Interviewer: The starting design is an 84-residue minibinder against a putative pre-16S rRNA nuclease from Gammaproteobacteria.

The target sequence is MPNTAKPRLIMAFDFGSKRHGAALGNELTRTVNPLTEIPAKDGIPAWEILDKLIKEWQPDAFVVGLPLDEDLAETPLSLRARKFARRLFGRYGKACYGMNERGSTRVAKEIVKRQGGHKGNFSQDPVDRLAAAVILDEWLQLNPKGDSVYLKQIAGPNFIKN

The starting binder is SPFTLVREGGEPLILTPEYVQSLSIEELRELLKDPRVVQAAKDLAAAVNDPKTLRDMLKKFEEVGENSGEIIAAIRKRLKEVEQ

Computed backbone of the complex, before any changes:
Amino acid sequence: MPNTAKPRLIMAFDFGSKRHGAALGNELTRTVNPLTEIPAKDGIPAWEILDKLIKEWQPDAFVVGLPLDEDLAETPLSLRARKFARRLFGRYGKACYGMNERGSTRVAKEIVKRQGGHKGNFSQDPVDRLAAAVILDEWLQLNPKGDSVYLKQIAGPNFIKN
Amino acid sequence: SPFTLVREGGEPLILTPEYVQSLSIEELRELLKDPRVVQAAKDLAAAVNDPKTLRDMLKKFEEVGENSGEIIAAIRKRLKEVEQ
């Protein structure tokens, strides 16, 4: 078969009302790199900027961070993140997965602290640039064998409301 | 400023040019035993725009030597791109 399963290119977002953090990762190399932030107004992204990123990178799927509370329940912001995922699917036709974002800032801070004994830490860069990358890295650890609620599509052709 | 996130030994590692420079040669050599770290260094090199940063990285990886050949090639390729 000439069409074997190829590693997917995944674009992840740290949803925000004024901006979205973004990162890109590859299922084969499992490395993750930041992308430019996307300006937003009330959670609606600057579509011109996002269209350019999608055209440039041609991601196969999206991951959207869900800022759930400590009991893994929805918050007002997580519901808006889910709406953003539906907009991504509506505009680009690619599956969107959710990922619990609650710990992403904590993980980013732990990385900086662990690496902070070296002069190359992120002391001059905003921790928020790491959030989208951490979200995607954590998702890659759980996908494609995912059987948790965070690895199911939250928008897309196989989305099932539960 | 560019970075690449990679899993090394099960823990996330953020690779930046500054972090690479902060490591001893032996520390960096030990990290490069993991081919995912080698790939992350290549990805990082491709994202750096500053020629001085690239030349400093080049010297560092040349001193390491082992497992650095592809990284050195990526840095040299990037230097040609940014210095044209």

How does it sit?

Designer: All the structures and binding effects discussed here are computed predictions, not laboratory measurements. The binder's first strand pairs with a target strand, its Leu5 backbone hydrogen-bonding to target Val32. Binder Phe3 and Leu5 rest against a target helix, where Arg7 forms a salt bridge with target Asp137. The second strand lies by target Ile111 and Gln115, and the third helix reaches target Thr29 and Thr31.

Interviewer: Each candidate comes from the best binder so far, the parent. What about phenylalanine 3 to isoleucine with arginine 36 to glutamine?

Designer: That candidate scores below the parent. In the binder's opening loop, Phe3 touches target Pro34, Arg129, Leu130 and Ala133, and the smaller isoleucine loses Ala133. Binder position 36, in the third helix, only grazes the target either way. Lost packing is a plausible cause, but the two replacements aren't separated.

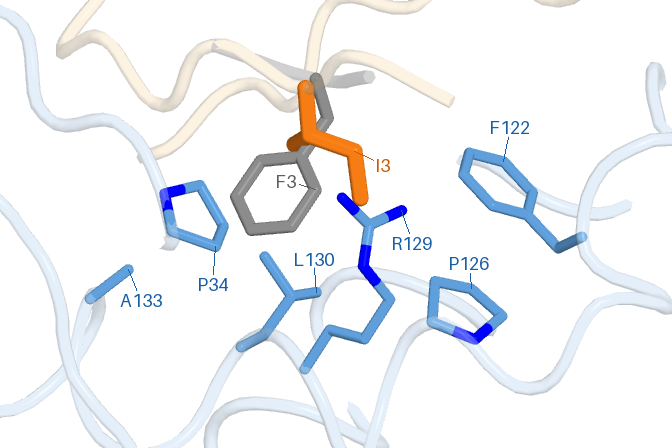
Phenylalanine 3 to isoleucine, with the old side chain gray, the new one orange, and target residues including Pro34, Arg129, Leu130 and Ala133 blue. These views use one predicted model apiece and draw its polar contacts as dashes; the discussion ignores those that don't recur across predictions.

Interviewer: And leucine 5 to histidine?

Designer: Predicted binding is sharply reduced. Leucine nestles against target Ala133, Val134 and Asp137, whereas the histidine candidate cannot be placed reliably. A polar ring probably suits this largely nonpolar spot poorly.

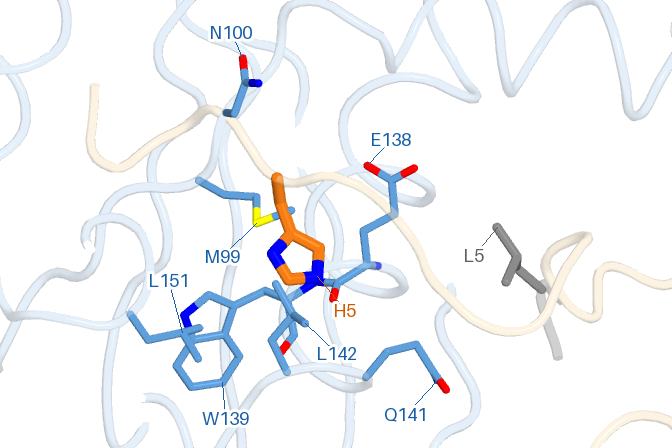
Leucine 5 to histidine, overlaid on the parent's pose, with target residues including Glu138, Trp139 and Gln141.

Interviewer: What does isoleucine 14 to leucine do?

Designer: The predicted effect is positive, and this becomes the parent. Both versions of this second-strand residue touch target Ile111, Phe122 and Leu130, with a backbone hydrogen bond to Gln115. The unchanged partners don't explain the gain, though leucine, branching farther from the backbone, may fit the hydrophobic patch more comfortably.

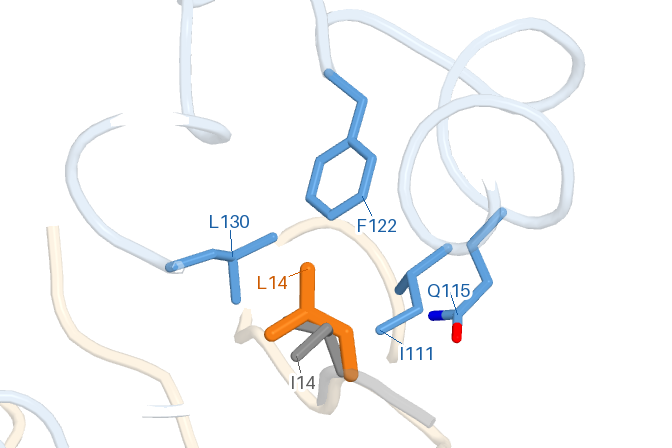
Isoleucine 14 to leucine beside target Ile111, Gln115, Phe122 and Leu130.

Interviewer: How about isoleucine 25 to leucine?

Designer: Predicted binding is essentially unchanged, so the parent stays. This position in the binder's second helix makes no lasting target contact with either side chain.

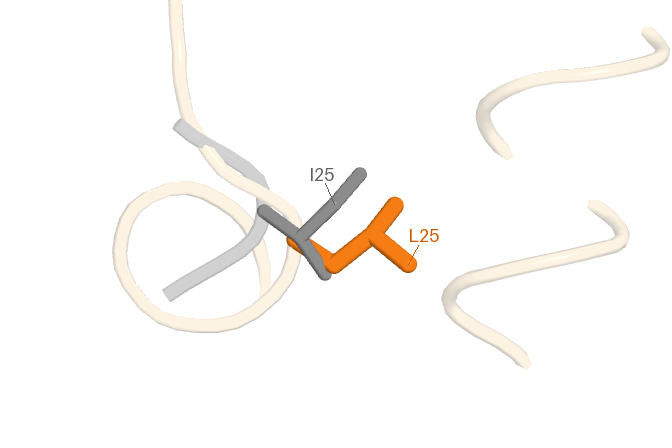
Isoleucine 25 to leucine, with no target residue near enough to draw.

Interviewer: What happens with phenylalanine 3 to valine?

Designer: It scores far below the parent. Valine keeps the backbone hydrogen bond to target Asn33 and the contact with Pro34, but loses Arg129, Leu130 and Ala133. This single replacement suggests that the position needs enough bulk to reach from the target's strand to its helix.

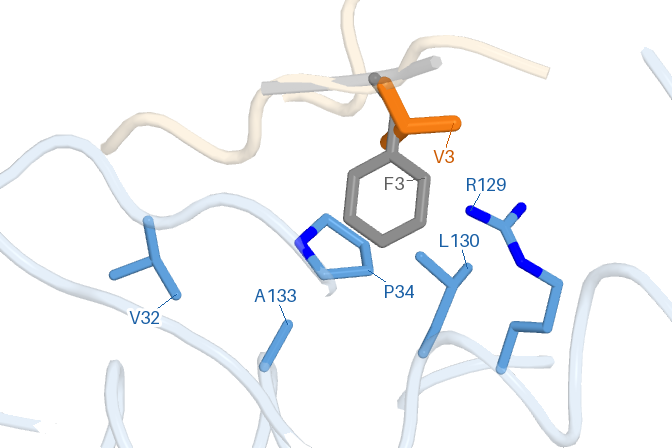
Phenylalanine 3 to valine with target Val32, Pro34, Arg129, Leu130 and Ala133.

Interviewer: And leucine 13 to aspartate?

Designer: That is predicted to be very harmful. Leu13, on the binder's second strand, only brushes target Arg114 and Gln115, yet aspartate leaves no dependable bound arrangement. Such light contacts don't explain the loss. Aspartate is charged and a poor strand former, so it may unsettle the binder itself.

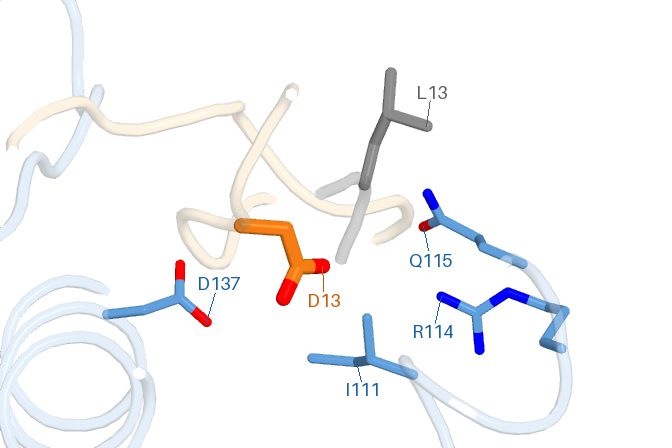
Leucine 13 to aspartate, overlaid on the parent's pose, with target Ile111, Arg114, Gln115 and Asp137.

Interviewer: How does aspartate 43 to glutamate fare?

Designer: Predicted binding is improved, and the replacement is carried forward. From the binder's third helix, aspartate hydrogen-bonds to target Thr31. Glutamate keeps that bond, rests against Thr31 and adds a hydrogen bond to target Asn33. The charge is the same, so the extra carbon's reach probably helps. Elsewhere, binder Glu18 gains contact with target Asn121, while binder Phe3 loses its backbone bond to Asn33.

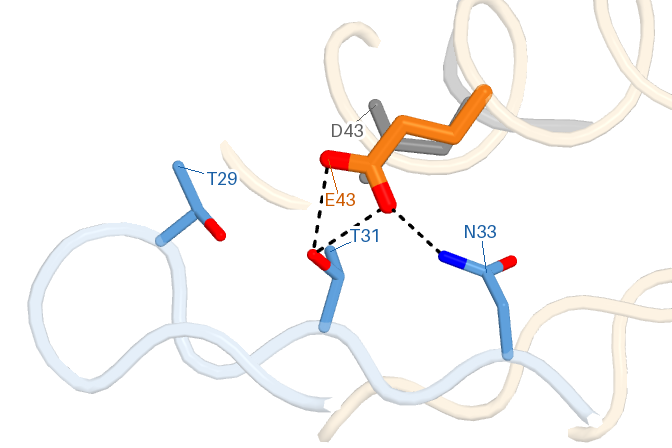
Aspartate 43 to glutamate near target Thr29, Thr31 and Asn33.

Interviewer: What about glutamate 8 to tyrosine together with isoleucine 71 to valine?

Designer: The pair scores above the parent, and both are kept. Neither binder position 8, in the first strand, nor 71, in the fifth helix, holds a consistent target contact before or after, and binder Glu18 lets go of target Asn121. The contacts don't account for the gain, and neither replacement can take the credit alone.

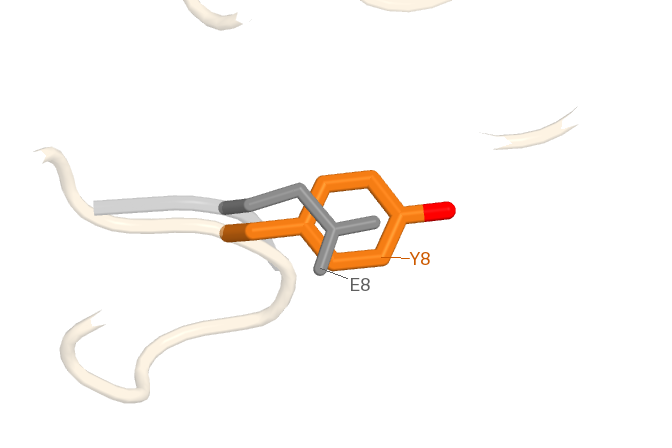
Glutamate 8 to tyrosine, with no target residue close enough to show.

Interviewer: And leucine 5 to phenylalanine?

Designer: The predicted effect is negative. The ring keeps target Val134 and Asp137, adds Val32 and Ile111, and loses Ala133. The backbone pairing survives, and binder Glu18 regains target Asn121. More contacts need not mean a better fit: with histidine also disfavored, this site seems to prefer leucine's shape to a flat ring.

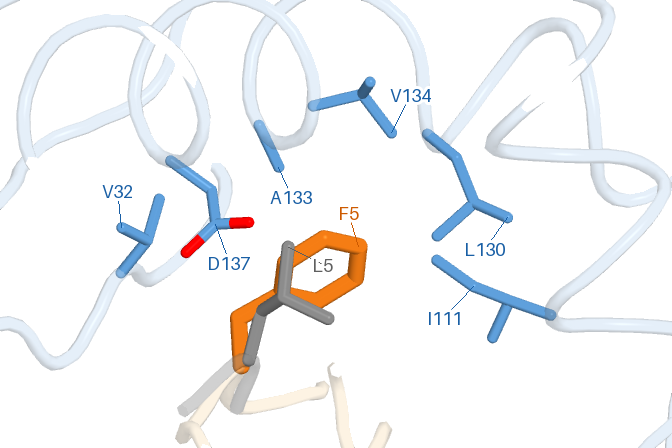
Leucine 5 to phenylalanine among target residues including Val32, Ile111, Ala133 and Val134.

Interviewer: What comes of leucine 13 to alanine?

Designer: Predicted binding is greatly reduced. Leucine skims target Gln115 in this parent, and alanine skims Arg114 and Gln115, which explains little. Since alanine is neutral, charge cannot be the whole story at this position. I infer that leucine's bulk supports the binder's own structure.

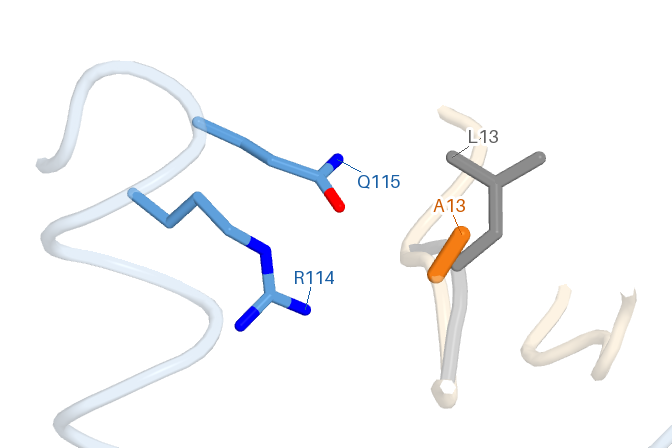
Leucine 13 to alanine beside target Arg114 and Gln115.

Interviewer: How about phenylalanine 3 to leucine plus glutamate 43 to asparagine?

Designer: This candidate scores far below the parent. Binder Leu3 touches target Pro34 and Leu130 and restores the backbone bond to Asn33, but loses Arg129 and Ala133. Binder Asn43 still hydrogen-bonds to target Thr31 and Asn33, but no longer presses against Thr31. That threonine also trades contact with binder Thr4 for Gln39, and binder Arg36 comes near target Arg30, a like charge. Lost packing and repulsion could both contribute, and neither replacement can be singled out.

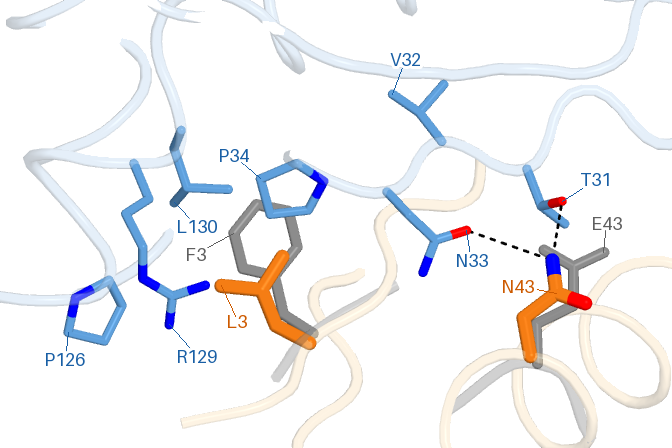
Phenylalanine 3 to leucine and glutamate 43 to asparagine, with target residues including Thr31, Asn33, Pro34 and Leu130.

Interviewer: What does isoleucine 25 to leucine do in the current parent?

Designer: It is predicted to be harmless, with no clear benefit, and isn't kept. Again, neither side chain steadily engages the target.

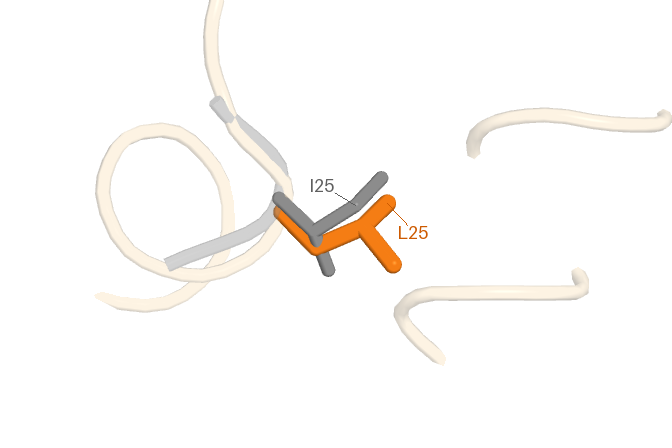
Isoleucine 25 to leucine, with no target residue within drawing range.

Interviewer: And leucine 14 to methionine with glutamine 39 to methionine?

Designer: Together they are predicted to be harmful. Binder Met14 keeps target Leu130 and the backbone bond to Gln115 but loses Ile111. Binder position 39, in the third helix, touches target Thr29 either way. Unbranched methionine may fill the patch at position 14 less well, though either replacement could be responsible.

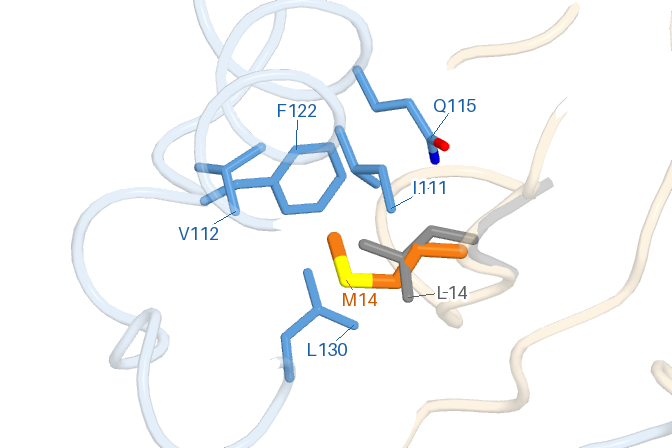
Leucine 14 to methionine with target Ile111, Val112, Gln115, Phe122 and Leu130.

Interviewer: What about tyrosine 19 to phenylalanine?

Designer: It scores about level with the parent, which stays. Either ring, on the binder's first helix, leans on target Gln115, so the hydroxyl appears dispensable.

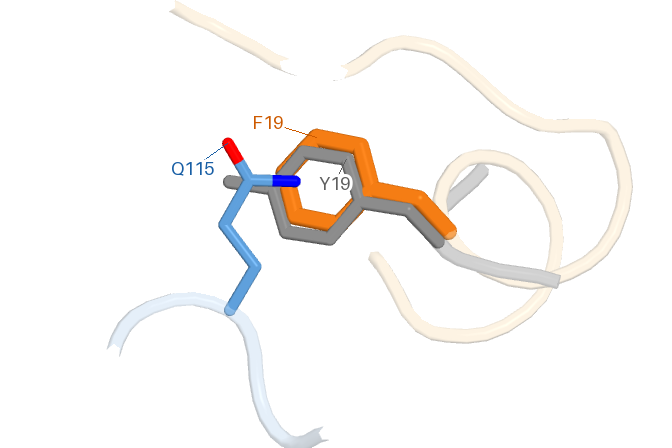
Tyrosine 19 to phenylalanine beside target Gln115.

Interviewer: And threonine 4 to leucine?

Designer: The predicted effect is strongly negative. On the binder's first strand, Thr4 lies against target Thr31 and Asn33 and hydrogen-bonds to Asn33. Leucine retains only the packing against Asn33, and binder Tyr19 loses target Gln115. Threonine's hydroxyl and its compact, strand-favoring shape probably both suit this polar surface.

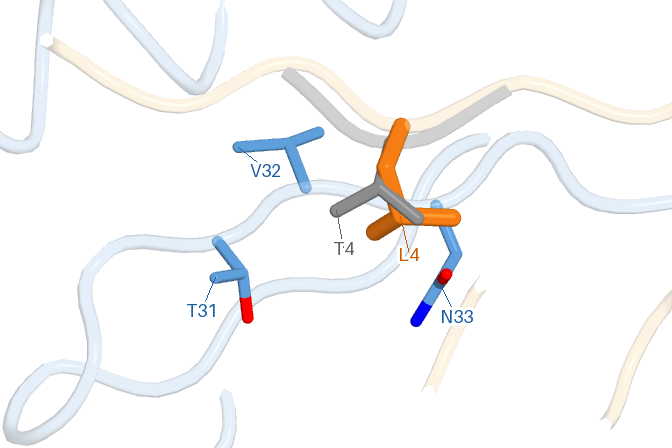
Threonine 4 to leucine near target Thr31, Val32 and Asn33.

Interviewer: Which design comes out best overall?

Designer: The one combining isoleucine 14 to leucine, aspartate 43 to glutamate, glutamate 8 to tyrosine and isoleucine 71 to valine. It scores far above the start, and its interface is predicted with confidence.

Its sequence is SPFTLVRYGGEPLLLTPEYVQSLSIEELRELLKDPRVVQAAKELAAAVNDPKTLRDMLKKFEEVGENSGEVIAAIRKRLKEVEQ

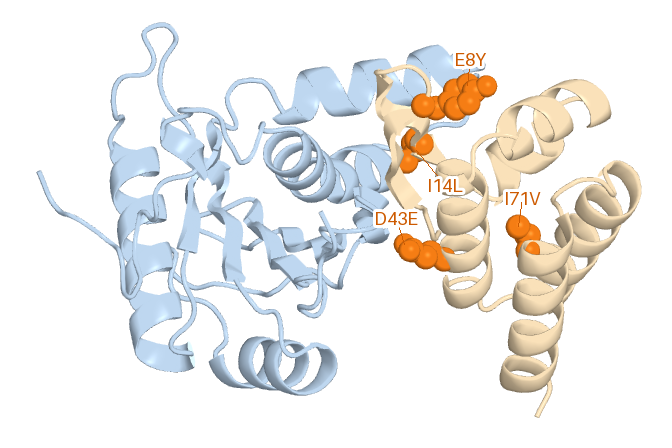
The whole final complex, with the target pale blue, the binder pale orange and side chains that differ from the start as orange spheres.

Interviewer: So what does this target want from a binder?

Designer: The predictions favor a strand paired with target Val32, surrounded by well-fitted hydrophobic side chains. On the binder, that means phenylalanine at 3 to span target Pro34 and the helix, leucine at 5 against target Ala133 and Val134, and leucine at 14 against target Ile111 and Leu130. For target Thr31 and Asn33, they favor partners that both pack and hydrogen-bond, threonine at 4 and glutamate at 43. Either tyrosine or phenylalanine serves at 19. Binder Arg7 retains its salt bridge to target Asp137, though no candidate tests its importance.

The predictions argue against shrinking binder position 3, putting a ring at 5 or exchanging the threonine at 4 for leucine. They also favor keeping leucine at 13, where a small or charged side chain is costly even though the position scarcely meets the target.